# A nanobody against a Bradyrhizobium toxin, mutation by mutation

A phenylalanine sits in a surface loop of a Bradyrhizobium toxin, and several side chains of a designed nanobody gather around it. The toxin is our target, and the nanobody is our binder. All structures and outcomes here are computed rather than measured, so real binding may differ.

Target sequence, possibly one domain of the toxin: MAEYRLSERTRADLIDIYDFTESRFGKYQAEAYYAGLVRSFGLLADFPLIGQQVDELAAGYRRFRFQSHLIFYTVQPDHVEIRAILHGAQDIRPQLFD

Starting nanobody: QVQLVESGGGLVQAGGSLRLSCAVSGRTFGILALGWFRQAPGKEREFVAGIIVADGVTYVADSAKGRFTISRDNAKNSVYLQMDSLKPEDTALYYCAALDENIGTGNKLADLFPYWGQGTQVTVSS

Co-folded model of the target and the binder:
Amino acid sequence: MAEYRLSERTRADLIDIYDFTESRFGKYQAEAYYAGLVRSFGLLADFPLIGQQVDELAAGYRRFRFQSHLIFYTVQPDHVEIRAILHGAQDIRPQLFD
Amino acid sequence: QVQLVESGGGLVQAGGSLRLSCAVSGRTFGILALGWFRQAPGKEREFVAGIIVADGVTYVADSAKGRFTISRDNAKNSVYLQMDSLKPEDTALYYCAALDENIGTGNKLADLFPYWGQGTQVTVSS
Repeated sequence: MAEYRLSERTRADLIDIYDFTESRFGKYQAEAYYAGLVRSFGLLADFPLIGQQVDELAAGYRRFRFQSHLIFYTVQPDHVEIRAILHGAQDIRPQLFD
Repeated sequence: QVQLVESGGGLVQAGGSLRLSCAVSGRTFGILALGWFRQAPGKEREFVAGIIVADGVTYVADSAKGRFTISRDNAKNSVYLQMDSLKPEDTALYYCAALDENIGTGNKLADLFPYWGQGTQVTVSS
């Protein structure tokens, strides 16, 4: 069975995304968006190499877009590790992954 | 939307080979992966093979490893499934499917693919 794990940073990102979405669009939209992110994690676990390599941002990182956000992850021997979820409109630089 | 049309199915004797083709047309921007699934009567759709559009990385189900090969021809906008050493157990309706960033709902891999062709029948006689 393919597995994914969430980093501490990602759990914080999810909370921020949920709170923002709920405050702007309501609880139903926040729950639907969160479910979509979780389905994306499952997809990455099944197809670890589907995301774009972004070694220039952080060595070994891959990026996968879900709607307005970019999911950053690394491939481990027995799972994928979801490292961060950042809004696609922001200026994403290597320092964000320290 | 993206359109997928399968061809190449038919009747073949066990041990034989077939090559399935999937013509990909319409709105193809944003397609991340293309794949083959199959469904035997009374069974759920089963993943067979997939290919990542960006870099050509392939995934093949354990039941097909060593026998089936997925490939893509960008110039013809086509995806192929080369099936060798066919067994009666490979008899099924074979579907081409496509995945983009608007993944479907559900927990099974097939549920995540929003776009499907109509299927092509493969029958392997003993």

Residues are numbered sequentially along each chain, without an antibody numbering scheme. The phenylalanine is the target's Phe47, in a loop that continues through Pro48, Leu49, Ile50, Gly51 and Gln52. The site also includes helical residues Arg39, Ser40, Leu43 and Asp46, and strand residues Phe64 and Arg65.

Of the nanobody's three binding loops, CDR1 initially touches target Phe64, CDR2 lies along the target loop, and CDR3 reaches the helix. In each round, a script makes one mutation in the current lead, beginning with the starting design.

## Round 1: alanine 54 to arginine

With alanine 54 changed to arginine, the nanobody is expected to be a much stronger binder. Ala54, in CDR2, has no steady contact with the target. Arg54 hydrogen-bonds to the backbone of target Ile50 and Gly51 and rests against Gln52. Its long side chain ends in hydrogen-bond donors well suited to a loop's carbonyl oxygens, which probably outweighs the like charge of nearby target Arg62. This variant becomes the current lead.

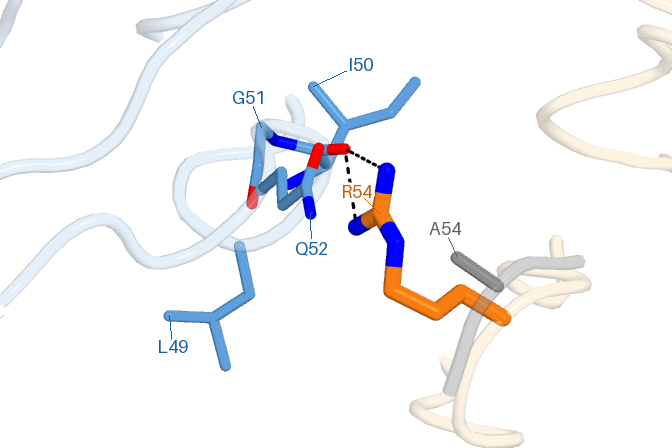
Alanine 54 to arginine beside target Leu49, Ile50, Gly51 and Gln52, with the old side chain gray, the new one orange and target residues blue. In every panel, a dashed line is a polar contact in that particular model; the text goes by what most predictions agree on, which may be fewer bonds.

## Round 2: tyrosine 59 to arginine

Changing tyrosine 59 to arginine is predicted to destabilize the complex severely. In CDR2, Tyr59 lies against target Phe47 and Pro48 and hydrogen-bonds to the backbone of Leu49. Arg59 instead touches target Asp46 and bonds to its backbone. Elsewhere, binder Leu109 picks up target Asp46, while binder Glu101 loses target Arg65. These new contacts seem a poor exchange for an aromatic ring on a nonpolar surface, and Tyr59 stays.

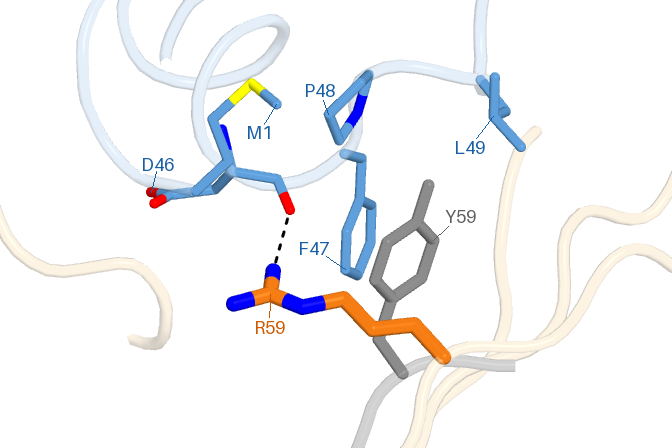
Tyrosine 59 to arginine, with target Asp46, Phe47, Pro48 and Leu49.

## Round 3: isoleucine 52 to asparagine

The mutation of isoleucine 52 to asparagine comes out far behind in the prediction. Ile52, in CDR2, nestles against target Leu49 and Ile50. With Asn52 the nanobody cannot be placed reliably, so its contacts are unknown. A polar amide is plausibly a poor partner for these greasy side chains. The current lead stands.

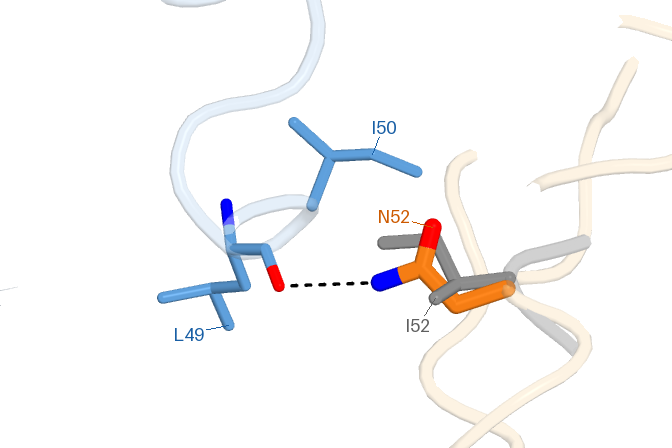
Isoleucine 52 to asparagine, near target Leu49 and Ile50.

## Round 4: glycine 104 to tyrosine

Mutating glycine 104 to tyrosine is expected to reduce affinity sharply. The backbone of Gly104, in CDR3, hydrogen-bonds to target Arg39, whereas the tyrosine variant has no trustworthy bound arrangement. Glycine allows backbone angles that other residues resist, and CDR3 may depend on that freedom. The glycine is kept.

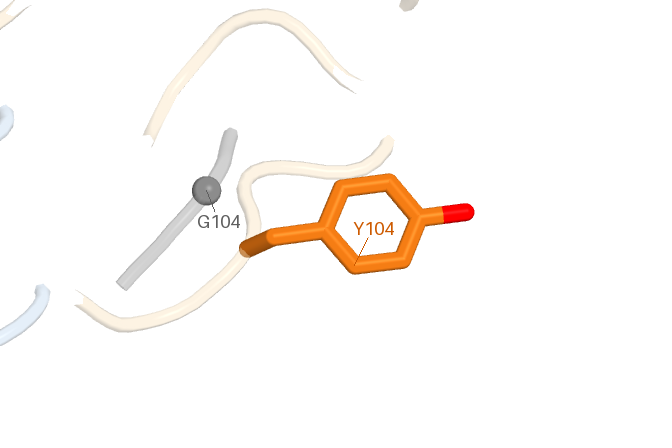
Glycine 104 to tyrosine, with no target residue close enough to be drawn.

## Round 5: isoleucine 52 to tryptophan

Changing isoleucine 52 to tryptophan gives what is expected to be a far weaker binder. Where Ile52 fits against target Leu49 and Ile50, Trp52 leaves the position of the whole nanobody uncertain. Tryptophan is hydrophobic too, so its bulk and flat shape are the likelier problem. Ile52 remains.

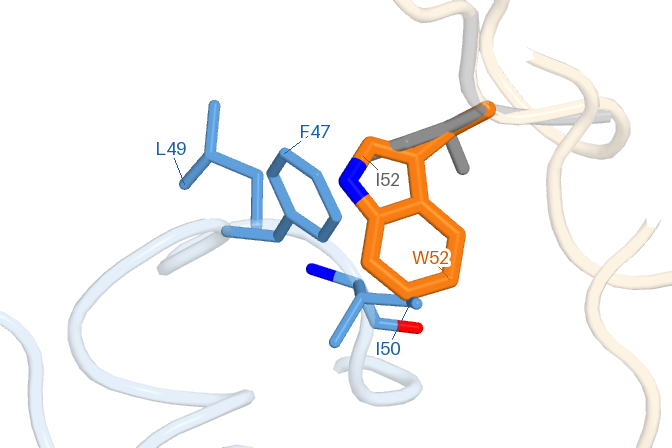
Isoleucine 52 to tryptophan, laid onto the earlier design's pose beside target Phe47, Leu49 and Ile50.

## Round 6: alanine 33 to methionine

The change from alanine 33 to methionine is predicted to stabilize the complex. Ala33, in CDR1, only grazes target Ile50, but Met33 reaches target Phe47. Methionine is flexible and nonpolar, and it sits well against aromatic rings, so it probably fills space that alanine leaves empty. The current lead now carries Met33 and Arg54.

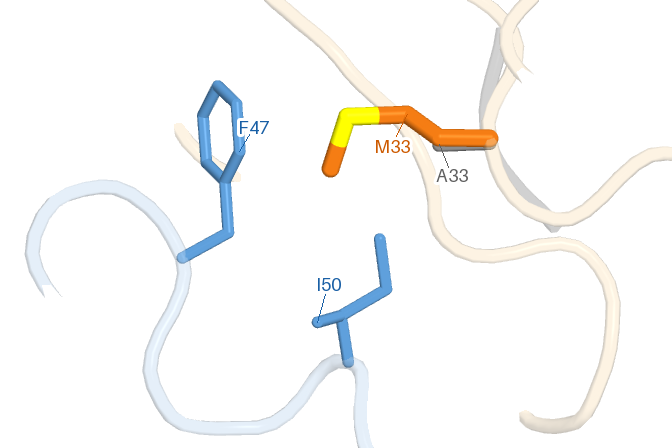
Alanine 33 to methionine, with target Phe47 and Ile50.

## Round 7: threonine 105 to aspartate

Swapping threonine 105 to aspartate leaves predicted affinity about the same. Thr105, in CDR3, leans on target Arg39, and Asp105 keeps that contact while adding a salt bridge. Charged groups must shed water to pair up, which may cancel the benefit here. The mutation is not carried forward.

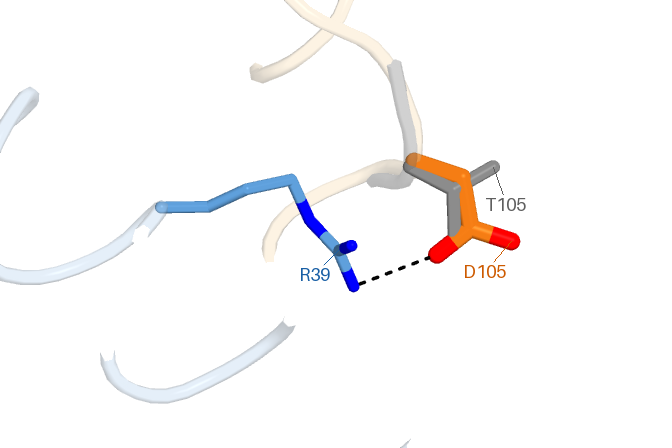
Threonine 105 to aspartate, next to target Arg39.

## Round 8: proline 114 to asparagine

Changing proline 114 to asparagine is expected to enhance affinity. Neither residue makes steady contact with the target from this CDR3 position. Elsewhere, binder Met33 gains target Ile50, while binder Glu101 loses target Arg65 and binder Ile103 loses target Ser40. These shifts do not clearly explain the gain, though removing a rigid proline may let the loop settle differently. Asn114 joins Met33 and Arg54 in the current lead.

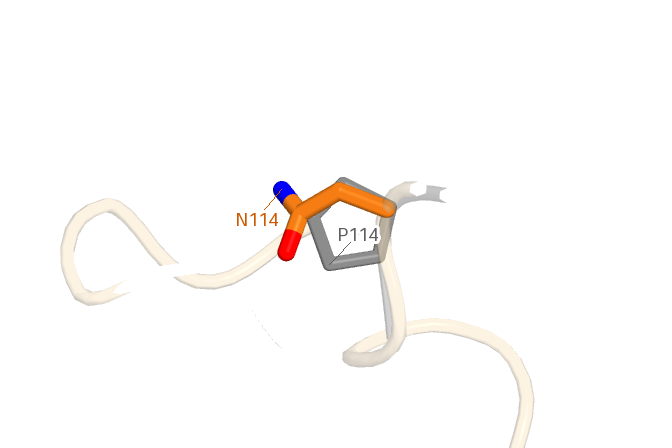
Proline 114 to asparagine, with no target residue near enough to appear.

## Round 9: glycine 104 to leucine

Mutating glycine 104 to leucine is predicted to destabilize the complex greatly. In the current lead, Gly104 only brushes target Arg39. Leu104 makes a backbone hydrogen bond to it and meets target Phe64 and Phe66, while binder Arg54 gains a bond to the backbone of target Leu49. The added contacts cannot account for the result. As with tyrosine, the cost may lie in the shape of CDR3, and Gly104 stays.

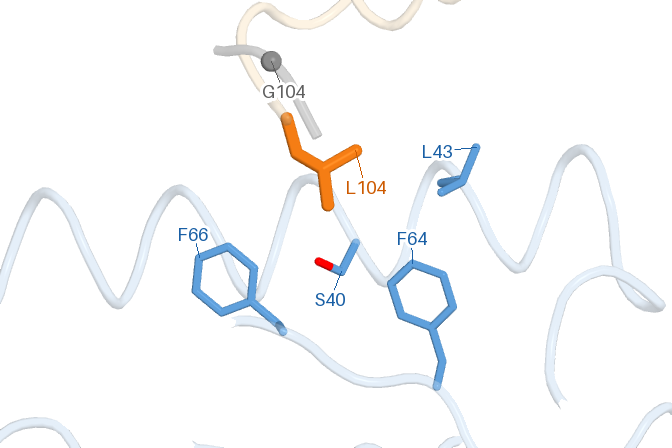
Glycine 104 to leucine, among target Ser40, Leu43, Phe64 and Phe66.

## Round 10: arginine 54 to leucine

With arginine 54 changed to leucine, expected affinity drops steeply. Arg54 now bonds to the backbone of target Ile50 and lies against Gln52, but Leu54, like the original alanine, finds no lasting contact. This suggests that the position needs reach and hydrogen-bond donors, and that nonpolar bulk is no substitute. Arg54 is retained.

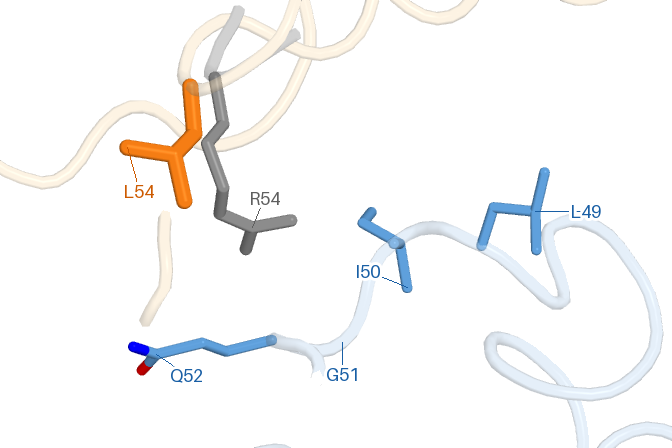
Arginine 54 to leucine, beside target Leu49, Ile50, Gly51 and Gln52.

## Round 11: isoleucine 52 to asparagine

Tried with Met33 and Asn114 present, isoleucine 52 to asparagine comes out behind in the prediction, though less heavily than in round 3. Asn52 keeps touching target Ile50 but trades isoleucine's nonpolar contact with Leu49 for a hydrogen bond to that residue's backbone. The bond apparently fails to repay the lost hydrophobic contact, so the current lead is unchanged.

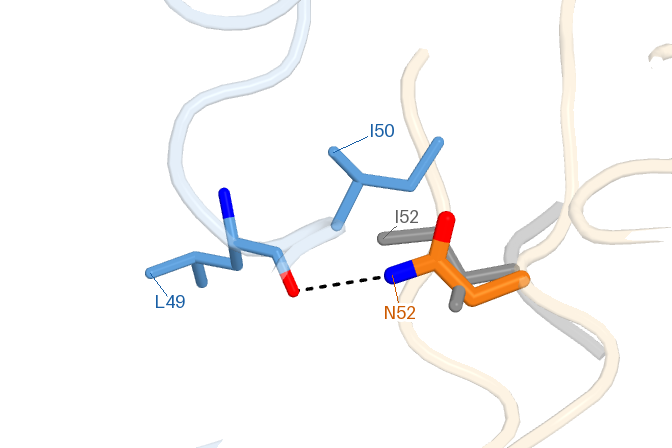
Isoleucine 52 to asparagine, alongside target Leu49 and Ile50.

## Round 12: leucine 32 to tyrosine

The leucine 32 to tyrosine variant is expected to be a weaker binder. Leu32, in CDR1, sits against target Ile50 and Phe64. Tyr32 keeps both and adds a hydrogen bond to the backbone of target Arg65, while binder Ile103 regains target Ser40. Nothing in these contacts explains the decline, although the larger ring may fit awkwardly. Leu32 stays.

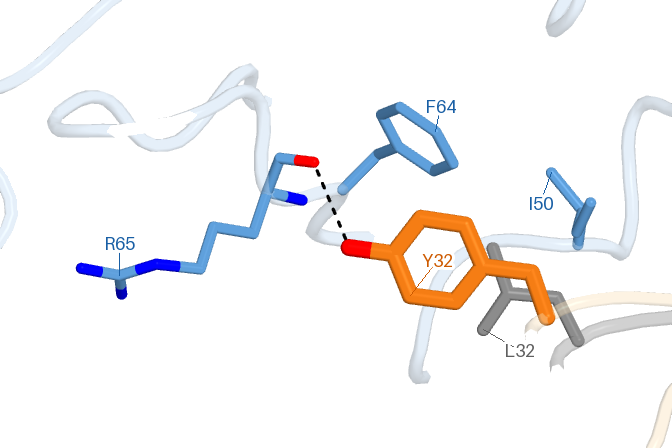
Leucine 32 to tyrosine, with target Ile50, Phe64 and Arg65.

## Round 13: threonine 105 to lysine

Changing threonine 105 to lysine comes out roughly level in the prediction. Lys105 rests on target Arg39 as Thr105 does, despite sharing the arginine's positive charge. Since neither aspartate nor lysine makes much difference, this position is probably open to water, which screens charges. The current lead keeps Thr105.

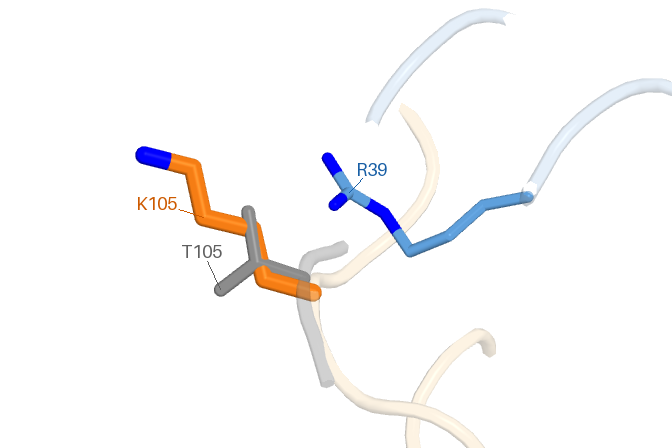
Threonine 105 to lysine, next to target Arg39.

## Round 14: glycine 106 to glutamate

The mutation of glycine 106 to glutamate is expected to reduce affinity. Both residues only skim target Arg39 from CDR3, and no salt bridge appears. Binder Thr105 exchanges its close fit against Arg39 for a backbone hydrogen bond, and binder Arg54 loses target Gln52 while bonding to the backbone of Leu49. Losing this glycine may disturb the loop with little in return. The mutation is dropped.

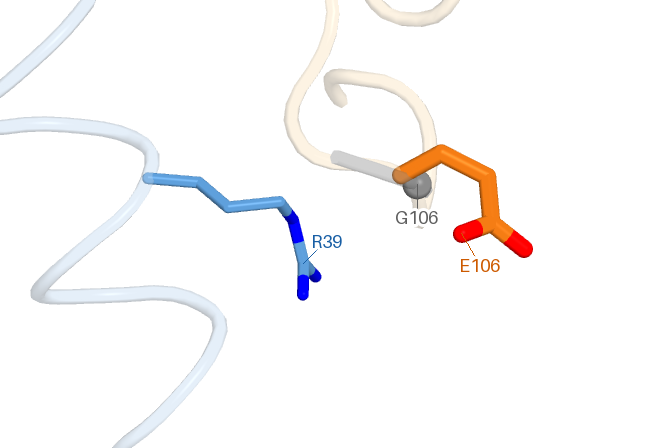
Glycine 106 to glutamate, near target Arg39.

## Round 15: isoleucine 52 to tryptophan

On the current lead, isoleucine 52 to tryptophan is predicted to destabilize the complex severely, as in round 5. The snug contact of Ile52 with target Leu49 and Ile50 again gives way to a complex that cannot be modelled reliably. Met33 and Asn114 do not appear to make room for so large a ring, and Ile52 is kept.

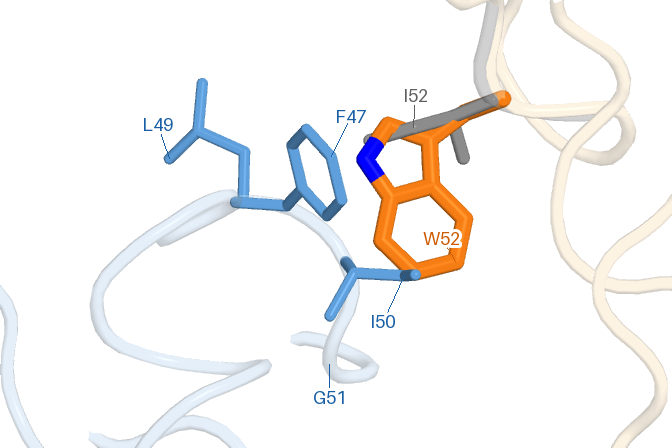
Isoleucine 52 to tryptophan, overlaid on the earlier design's pose with target Phe47, Leu49, Ile50 and Gly51.

## Round 16: leucine 32 to isoleucine

Changing leucine 32 to isoleucine has little effect on expected affinity. Ile32 meets target Ile50 and Phe64 just as Leu32 does, and binder Ile103 picks up target Ser40. Set beside the tyrosine result, this suggests that a medium-sized aliphatic side chain suits the spot, wherever it branches. The current lead stands.

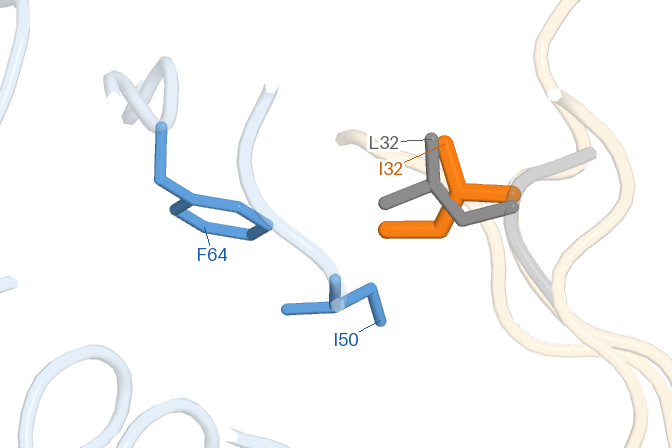
Leucine 32 to isoleucine, with target Ile50 and Phe64.

## Round 17: glycine 104 to tyrosine

Retried on the current lead, glycine 104 to tyrosine comes out far behind in the prediction. Like Gly104, Tyr104 scarcely reaches target Arg39, but its neighbors shift. Binder Ile103 and Thr105 both lose Arg39, and Ile103 moves to target Phe64 and Phe66. Binder Arg54 also gains a bond to the backbone of target Leu49. The rearrangement supports the idea that a large side chain here distorts CDR3, and Gly104 remains.

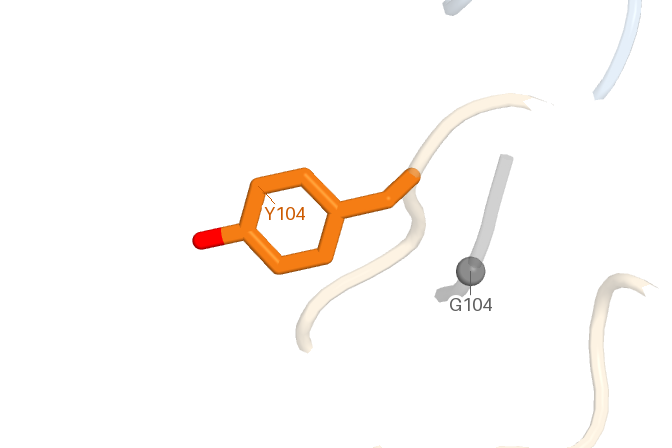
Glycine 104 to tyrosine, with no target residue within drawing distance.

## The resulting design

The best design overall is the lead from round 8, which combines alanine 33 to methionine, alanine 54 to arginine and proline 114 to asparagine. It is expected to be a much stronger binder than the starting nanobody, and its interface is predicted with confidence.

Final sequence: QVQLVESGGGLVQAGGSLRLSCAVSGRTFGILMLGWFRQAPGKEREFVAGIIVRDGVTYVADSAKGRFTISRDNAKNSVYLQMDSLKPEDTALYYCAALDENIGTGNKLADLFNYWGQGTQVTVSS

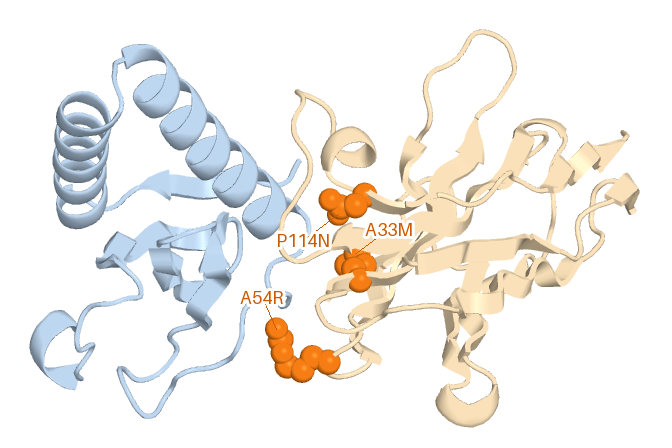
The whole final complex, with the target pale blue, the binder pale orange and the side chains that differ from the start as orange spheres.

## What this target wants from a binder

The predictions favor well-fitted nonpolar side chains around the target loop. That means leucine or isoleucine at binder position 32 against target Ile50 and Phe64, methionine at 33 against Phe47 and Ile50, and isoleucine at 52 against Leu49 and Ile50. They also favor side chains that hydrogen-bond to the loop's backbone: binder Arg54 to target Ile50, and binder Tyr59 to target Leu49, with its ring covering Phe47 and Pro48.

Several untested positions complete the modelled interface. The binder's framework Phe47 and CDR3 Leu109 touch the target's Phe47, and binder Val57 meets target Leu49. Along the helix, binder Leu99 and Leu112 cover target Leu43, while binder Ile103 and Leu112 contact target Arg39.

In CDR3, the predictions favor glycine at 104 and 106 and asparagine over proline at 114, perhaps for reasons of loop shape. Position 105 tolerates either charge without benefit. The changes to avoid, by these predictions, are tyrosine at 32, a polar or oversized residue at 52, a short or nonpolar one at 54, arginine at 59, a bulky one at 104 and glutamate at 106. Here, an extra hydrogen bond or salt bridge is not by itself a sign of stronger predicted binding.